# Side-chain swaps in a minibinder against a Panacibacter DUF4296 protein

Target, a DUF4296 domain-containing protein from Panacibacter: MKKLFVTILVCCAFACTSPDKMPEDVMNIEQMKPIVWDMMRAGMLVQNQFRLDTATQKKEAVANYQKVFDIHGTTKDAFYHSYQYYLEHPDKHKILLDSVAAYANRQRIDLFKKLHEE

Starting minibinder, 72 residues: MEELKEELRKFLFKAMQELEKKLPEAIKKIEEKGKGKNPEEVEKEIDKVQEEFLKIMLILFEFLMKLDLDDD

Computed backbone of the complex, before any changes:
């Protein structure tokens, strides 16, 4: 009885102390949001504009992803490191996806068309 | 292994293409049902459907992104 009660108290304290601190090298949701949206659009542009040859589509998508990283002042490794953090934390990953979808819904097709028309 | 990655990429692209085709169809259906109704309520329903489609597209895109960024 005593040992079970102490164990429960320790678990509760552990859970309560952890939720608000993110690693310094992980981008928060507000930083990730526009990057993820731009990457999705860059990947989908390749599908709609280029041949269905998957090897060529991959090479063009990777090139477009690099442009997105450059525009946002990040790198492939820094972005992927941040993204893996969200994948390892399902509650934060869900919030990220919900935030990107809401962000994308507020953004207009016009921005997407401008990137495509270059 | 490369053959499997290629097949997965084709599948993911095809799934995303089919979902992209389905979105206009869903919107058209909502507009048809909403004829004569409050335009603001119809617009809200369209926005909600667009958000749900975007979430599904984002999940599929996550897998595609991993395949594209994998240096292996």
């Amino acid at each position: 009885m005593k040992k079970l009660f102490v164990t429960i108290l320790v678990c509760c304290a552990f859970a309560c102390t952890s939720p608000d601190k993110m690693p310094e090298d992980v981008m928060n949701i507000e930083q990730m949001k526009p990057i993820v949206w731009d990457m999705m659009r860059a990947g989908m542009l390749v599908q709609n504009q280029f041949r269905l040859d998957t090897a060529t589509q991959k090479k063009e998508a990777v090139a477009n992803y690099q442009k997105v990283f450059d525009i946002h002042g990040t790198t492939k490794d820094a972005f992927y490191h941040s993204y893996q953090y969200y994948l390892e934390h399902p509650d934060k990953h869900k919030i990220l996806l919900d935030s990107v979808a809401a962000y994308a819904n507020r953004q207009r097709i016009d921005l997407f068309k401008k990137l495509h028309e270059e | 292994m490369e053959e499997l990655k290629e097949e997965l990429r084709k599948f993911l692209f095809k799934a995303m293409q089919e979902l992209e085709k389905k979105l206009p169809e869903a919107i058209k259906k909502i507009e048809e049902k909403g004829k004569g109704k409050n335009p603001e309520e119809v617009e809200k329903e369209i926005d909600k459907v667009q958000e749900e489609f975007l979430k599904i597209m984002l999940i599929l895109f996550e897998f595609l992104m991993k395949l594209d960024l994998d240096d292996d």

The site is largely helical. Binder helix 1 lies against target Met44, Gln47, Thr54 and Lys58. Binder helix 2 runs from target Asn105, across a nonpolar surface that includes Trp37, Met39, Met40 and Leu97, to Tyr65, Tyr83 and Lys76.

All structures and outcomes here come from computation, and no affinity is measured. Each step applies swaps to the current lead, meaning the best binder so far, and is judged against it.

## The flanks of the site

In step 1, as a result of E6D, M16I and E51I, predicted affinity increases. The new side chains keep their predecessors' target partners, Thr54, Met44 and Asn105 respectively, while binder Lys55 stops leaning on target Asp98. Ile51 puts a nonpolar group in place of a charge, but the contacts do not explain the gain. All three swaps carry forward.

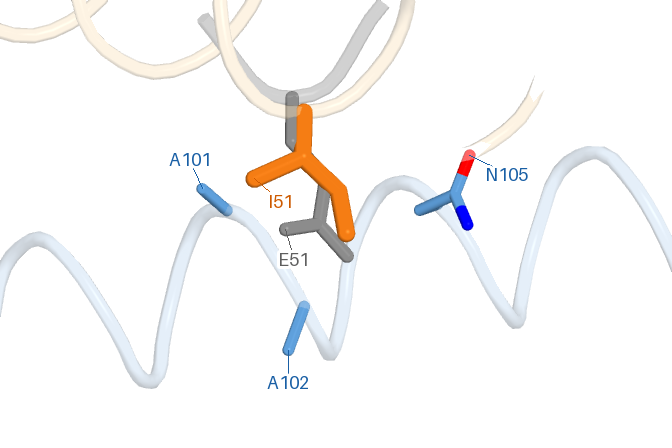
E51I beside target Ala101, Ala102 and Asn105, with the old side chain gray, the new one orange and target residues blue. In every panel, a dashed line is a polar contact in that particular model; some don't hold up in repeat predictions, and the text doesn't count them.

In step 2, the pair Q17F and D47S counts as a winner for predicted binding. Binder Phe17 trades a hydrogen bond with target Gln47 for nonpolar contact with Val46 and Phe50. Binder Ser47 hydrogen-bonds to target Asn105 and Arg108, where the aspartate was only loosely engaged, and binder Glu43 gains a salt bridge to that arginine. Either flank could supply the benefit, and both swaps join the current lead.

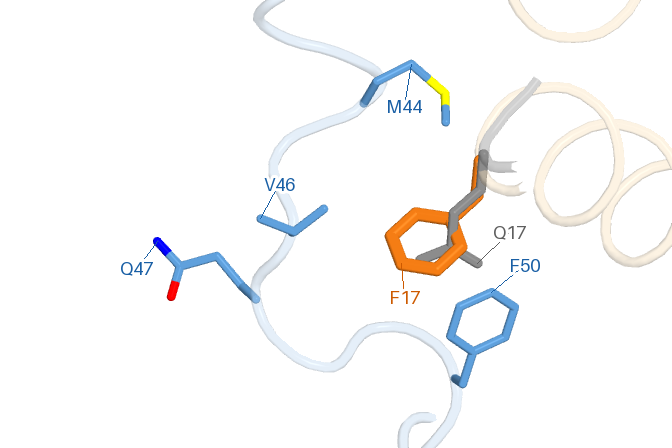
Q17F with target Met44, Val46, Gln47 and Phe50.

## Around target Lys58 and Tyr65

After R9Y and L69Q in step 3, the binder is expected to show a large loss in affinity. Binder Tyr9 still meets target Thr54 and Lys58 but lacks arginine's hydrogen bond to Gln57. Binder Gln69 retains target Tyr80 while releasing Tyr65 and Lys76, and binder Asp68 loses its hydrogen bond to Tyr65. Both swaps plausibly contribute, and neither is kept.

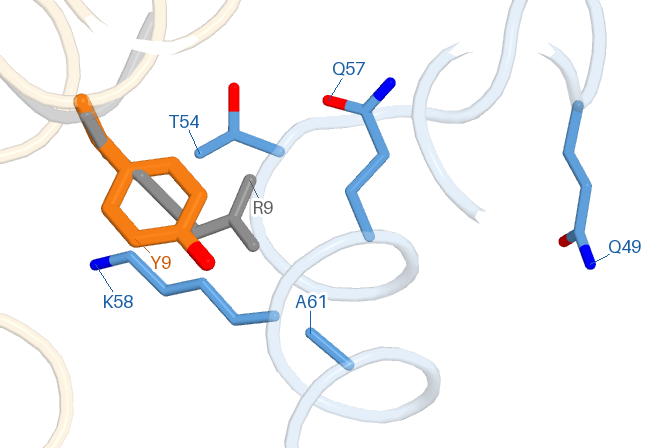
R9Y with target Thr54, Gln57 and Lys58.

In step 4, as a result of F17D, I59S and M65L, modelled affinity decreases sharply. Binder Asp17 gives up the ring's contacts with target Val46 and Phe50, and binder Ser59 hardly reaches target Leu97. Binder Leu65 meets target Tyr65 instead of Met39, Phe79 and Tyr83, which surround the flexible methionine. Lost nonpolar packing is a likely cause, and the set is discarded.

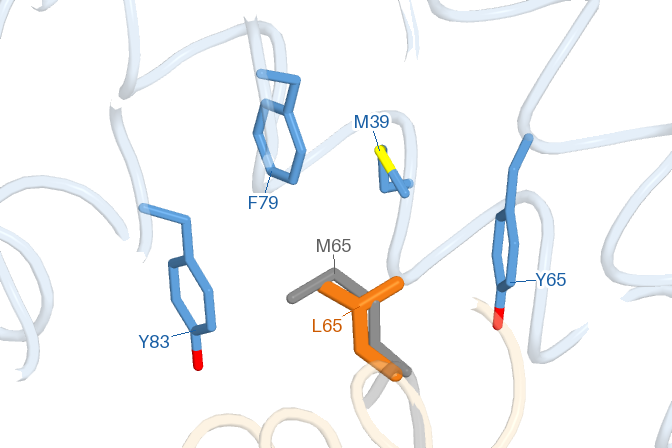
M65L among target Met39, Tyr65, Phe79 and Tyr83.

In step 5, D71Q rates as roughly neutral for predicted binding. This binder loop position exchanges a salt bridge with target Lys76 for a hydrogen bond to target Lys58. One polar interaction may simply offset the other, and the current lead keeps its aspartate.

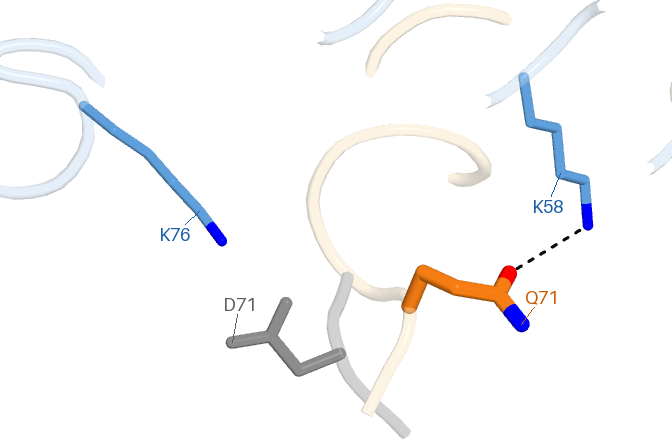
D71Q with target Lys58 and Lys76.

## The nonpolar center and its polar margins

After L58A in step 6, the binder is predicted to lose affinity relative to the current lead. Binder Leu58 spans target Met40, Val100 and Ala101, whereas alanine reaches only Met40. Binder Met57 also loses touch with that methionine. The swap is made alone, so the loss traces to this position, probably because a methyl group underfills the space. Leucine stays.

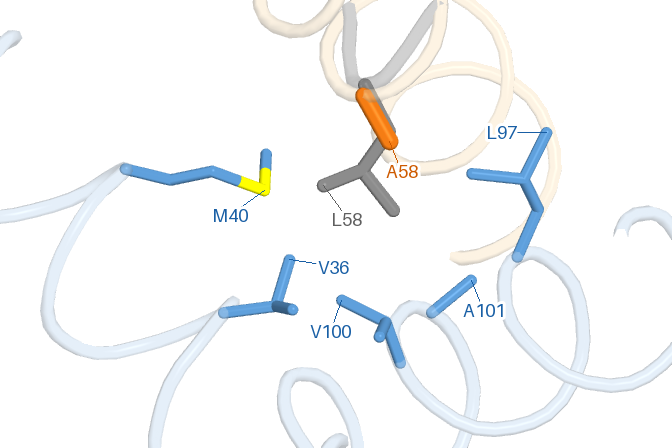
L58A facing target Met40, Leu97, Val100 and Ala101.

In step 7, as a result of R9E and E43D, computed affinity falls steeply. The binder cannot be placed reliably, so its new contacts are unknown. In the current lead, which stands, Arg9 engages target Thr54, Gln57 and Lys58, and binder Glu43 pairs with target Arg108. Reversing one charge and shortening the other's reach may unsettle both ends of the interface.

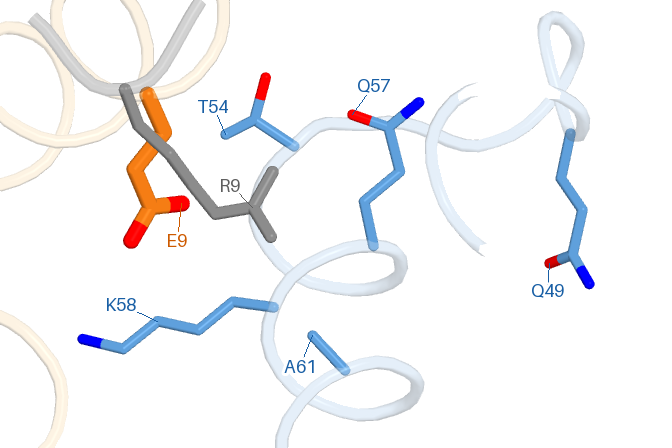
R9E with target Thr54, Gln57 and Lys58.

In step 8, Q50T emerges as a winner for modelled binding. Binder Thr50 stays against target Asn105 but drops glutamine's hydrogen bond to Arg108. Binder Leu54 gains target Ala104, while binder Phe13 and Phe17 part from target Phe50. The smaller side chain may let helix 2 settle closer, although the contacts give no clear explanation. Thr50 enters the current lead.

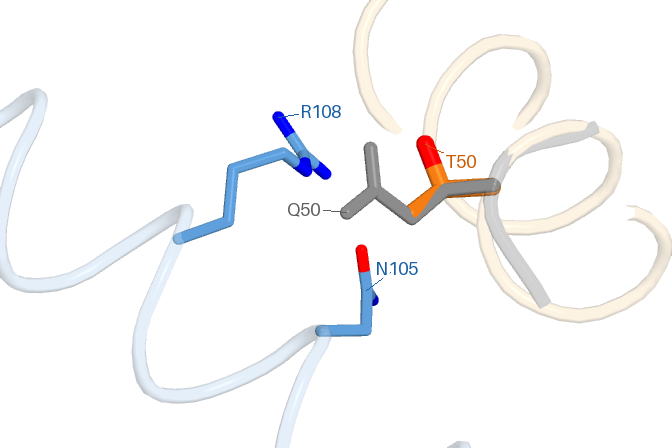
Q50T beside target Asn105 and Arg108.

After R9Q and L67I in step 9, the binder is expected to show lower affinity. Binder Gln9 hydrogen-bonds to the backbone of target Thr54 but no longer reaches Gln57 or Lys58. Binder position 67 only grazes target Lys58 with either side chain, which makes removal of the long arginine the likelier cause. Neither swap is retained.

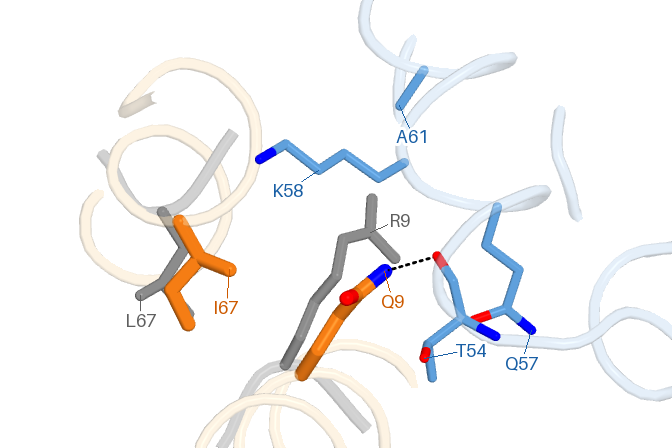
R9Q and L67I with target Thr54, Gln57, Lys58 and Ala61.

## The aromatic patch around target Tyr80 and Tyr83

In step 10, as a result of I27R and E62L, predicted affinity decreases. Binder Leu62 still rests on target Tyr83 but cannot reproduce glutamate's hydrogen bonds to Tyr83 and His93. Binder Arg27 brings a positive charge near target Arg108, which isoleucine only brushes. Lost hydrogen bonding and charge repulsion are both credible causes, and the pair is dropped.

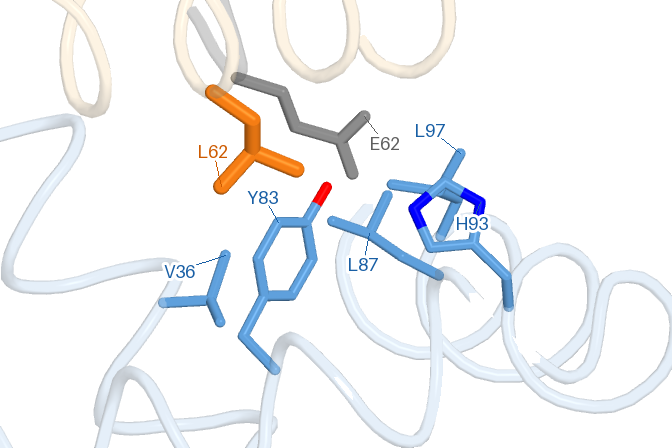
E62L with target Tyr83, Leu87, His93 and Leu97.

In step 11, the pair M65I and L69F counts as a heavy loser for predicted binding. Binder Ile65 keeps target Met39 but loses Phe79 and Tyr83. The new binder phenylalanine adds target Phe69 and Phe79, yet the backbone hydrogen bond to target Lys76 disappears and binder Asp68 leaves target Tyr65. Wider contact by the ring apparently does not make up for these losses. The current lead is unchanged.

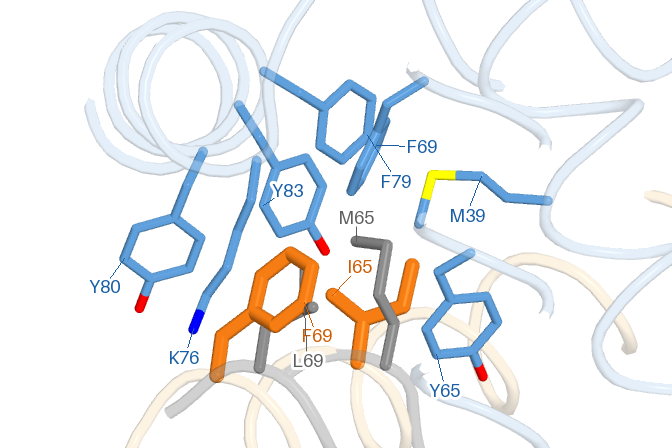
L69F and M65I among target Met39, Tyr65, Phe69, Lys76, Phe79, Tyr80 and Tyr83.

After K10R and E62S in step 12, the binder shows a loss in modelled affinity. Binder Ser62 still hydrogen-bonds to target Tyr83 and His93 but lacks glutamate's packing against them and Leu97, suggesting that length matters along with polarity. However, binder Arg10 also settles on target Thr54 as binder Arg9 loses Thr54 and Gln57, so the cause is unresolved. Both swaps are set aside.

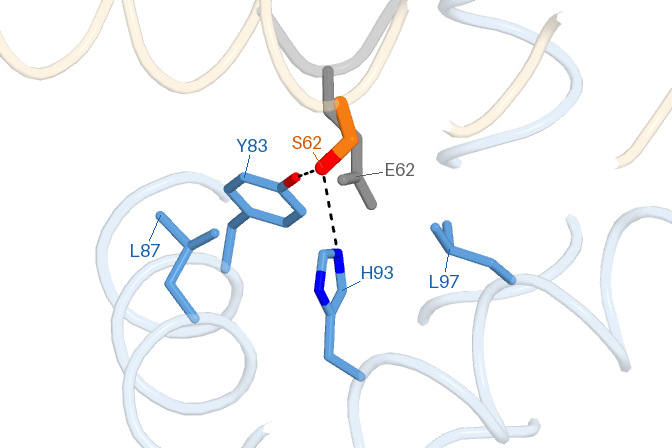
E62S near target Tyr83, His93 and Leu97.

In step 13, as a result of R9Q, L69H and D71L, expected affinity drops markedly. Binder Gln9 has only glancing contact with target Lys58, and binder position 71 has no stable partner before or after. Binder His69, like glutamine earlier, keeps only target Tyr80, and the hydrogen bond from binder Asp68 to target Tyr65 is again lost. Positions 9 and 69 are the likelier causes, and nothing carries forward.

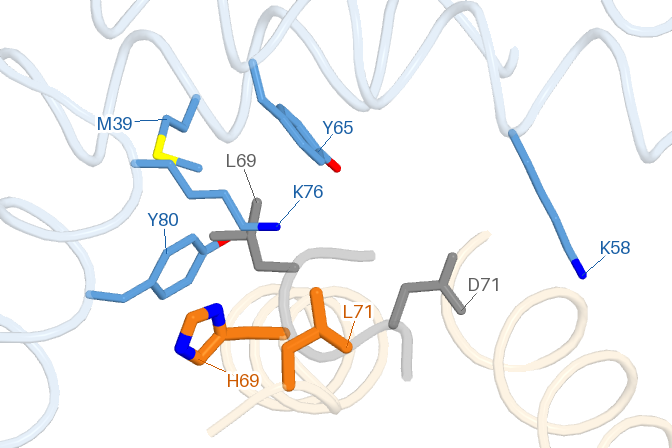
L69H and D71L with target Lys58, Tyr65, Lys76 and Tyr80.

## Between target Met40 and Ala101

In step 14, the pair L58Q and L67N rates as a loser for computed binding, by a wide margin. No dependable bound arrangement emerges. Binder Leu67 is marginal to the interface, whereas binder Leu58 sits against target Met40, Val100 and Ala101, a surface likely to disfavor a polar amide. That reading agrees with L58A, although L67N may contribute. Both leucines remain.

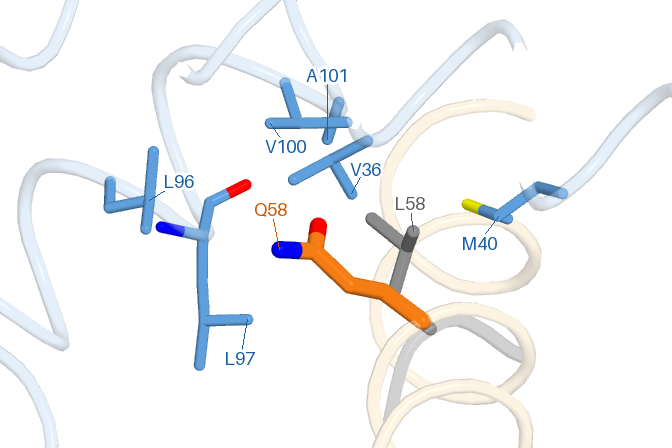
L58Q with target Val36, Met40, Leu97, Val100 and Ala101.

After I16M and K55P in step 15, the binder is predicted to show much lower affinity. Binder Met16 adds target Met40 to its Met44 contact. Binder Pro55 keeps target Ala101 but forfeits lysine's salt bridge to Asp98, and binder Glu43 and Ser47 lose their bonds to target Arg108. Proline lacks the backbone NH that a helix uses, so distortion of helix 2 is plausible. Neither swap is adopted.

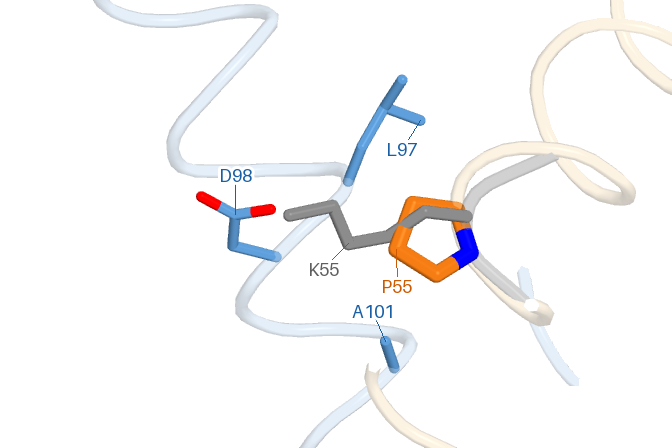
K55P beside target Leu97, Asp98 and Ala101.

In step 16, as a result of L54I and F61W, predicted affinity increases. Binder Ile54 keeps leucine's target partners, Trp37, Ala101 and Ala104. Binder Trp61 retains target Met39 and Met40, adds Val36 and Tyr83, and hydrogen-bonds to Tyr65, which phenylalanine only rests against. The larger indole ring, with its NH donor, is the likelier source of the gain, though it is not tested alone. Both swaps are kept.

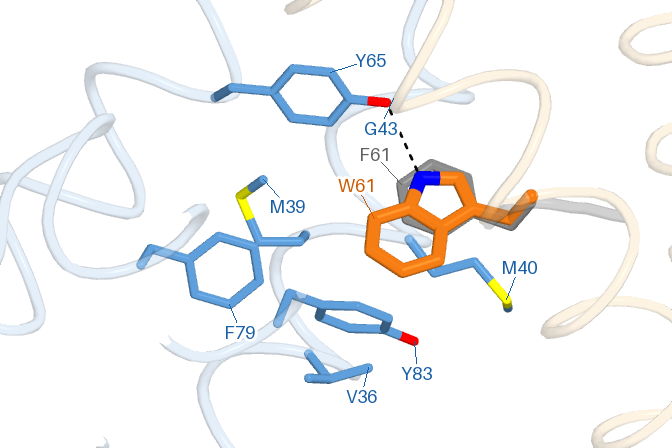
F61W among target Val36, Met39, Met40, Tyr65 and Tyr83.

## The whole interface

The best design overall is that of step 16, which carries E6D, M16I, Q17F, D47S, Q50T, E51I, L54I and F61W. Its interface is confidently modelled, and its predicted binding is far better than that of the start.

Final sequence: MEELKDELRKFLFKAIFELEKKLPEAIKKIEEKGKGKNPEEVEKEISKVTIEFIKIMLILWEFLMKLDLDDD

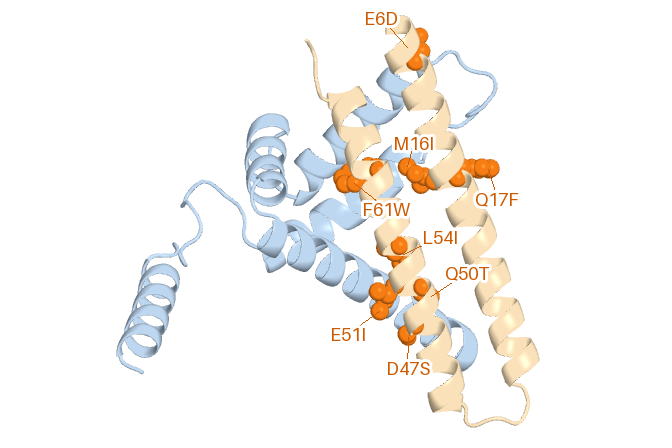
The final complex, with the target pale blue, the binder pale orange and side chains that differ from the start as orange spheres.

The predictions favor a binder whose helix 2 covers the target's nonpolar center with substantial side chains: a branched aliphatic residue at 54, leucine at 58, tryptophan at 61, methionine at 65 and leucine at 69. On helix 1, they favor nonpolar residues at 13, 16 and 17, facing target Met44, Val46 and Phe50.

Around this core, they favor binder Arg9 reaching target Gln57, binder Glu62 meeting target Tyr83 and His93, and binder Lys55 pairing with target Asp98. Near target Asn105 and Arg108, the preferred design has glutamate at binder position 43 and small hydroxyl-bearing residues at 47 and 50. Binder position 71 accepts aspartate or glutamine.

The predictions disfavor designs that shrink binder Leu58 or make it polar, replace Arg9, Glu62, Met65 or Leu69, put proline within helix 2, or bring positive charge near target Arg108. Only positions 50, 58 and 71 are changed in isolation, so the other preferences are inferred from grouped swaps and modelled contacts.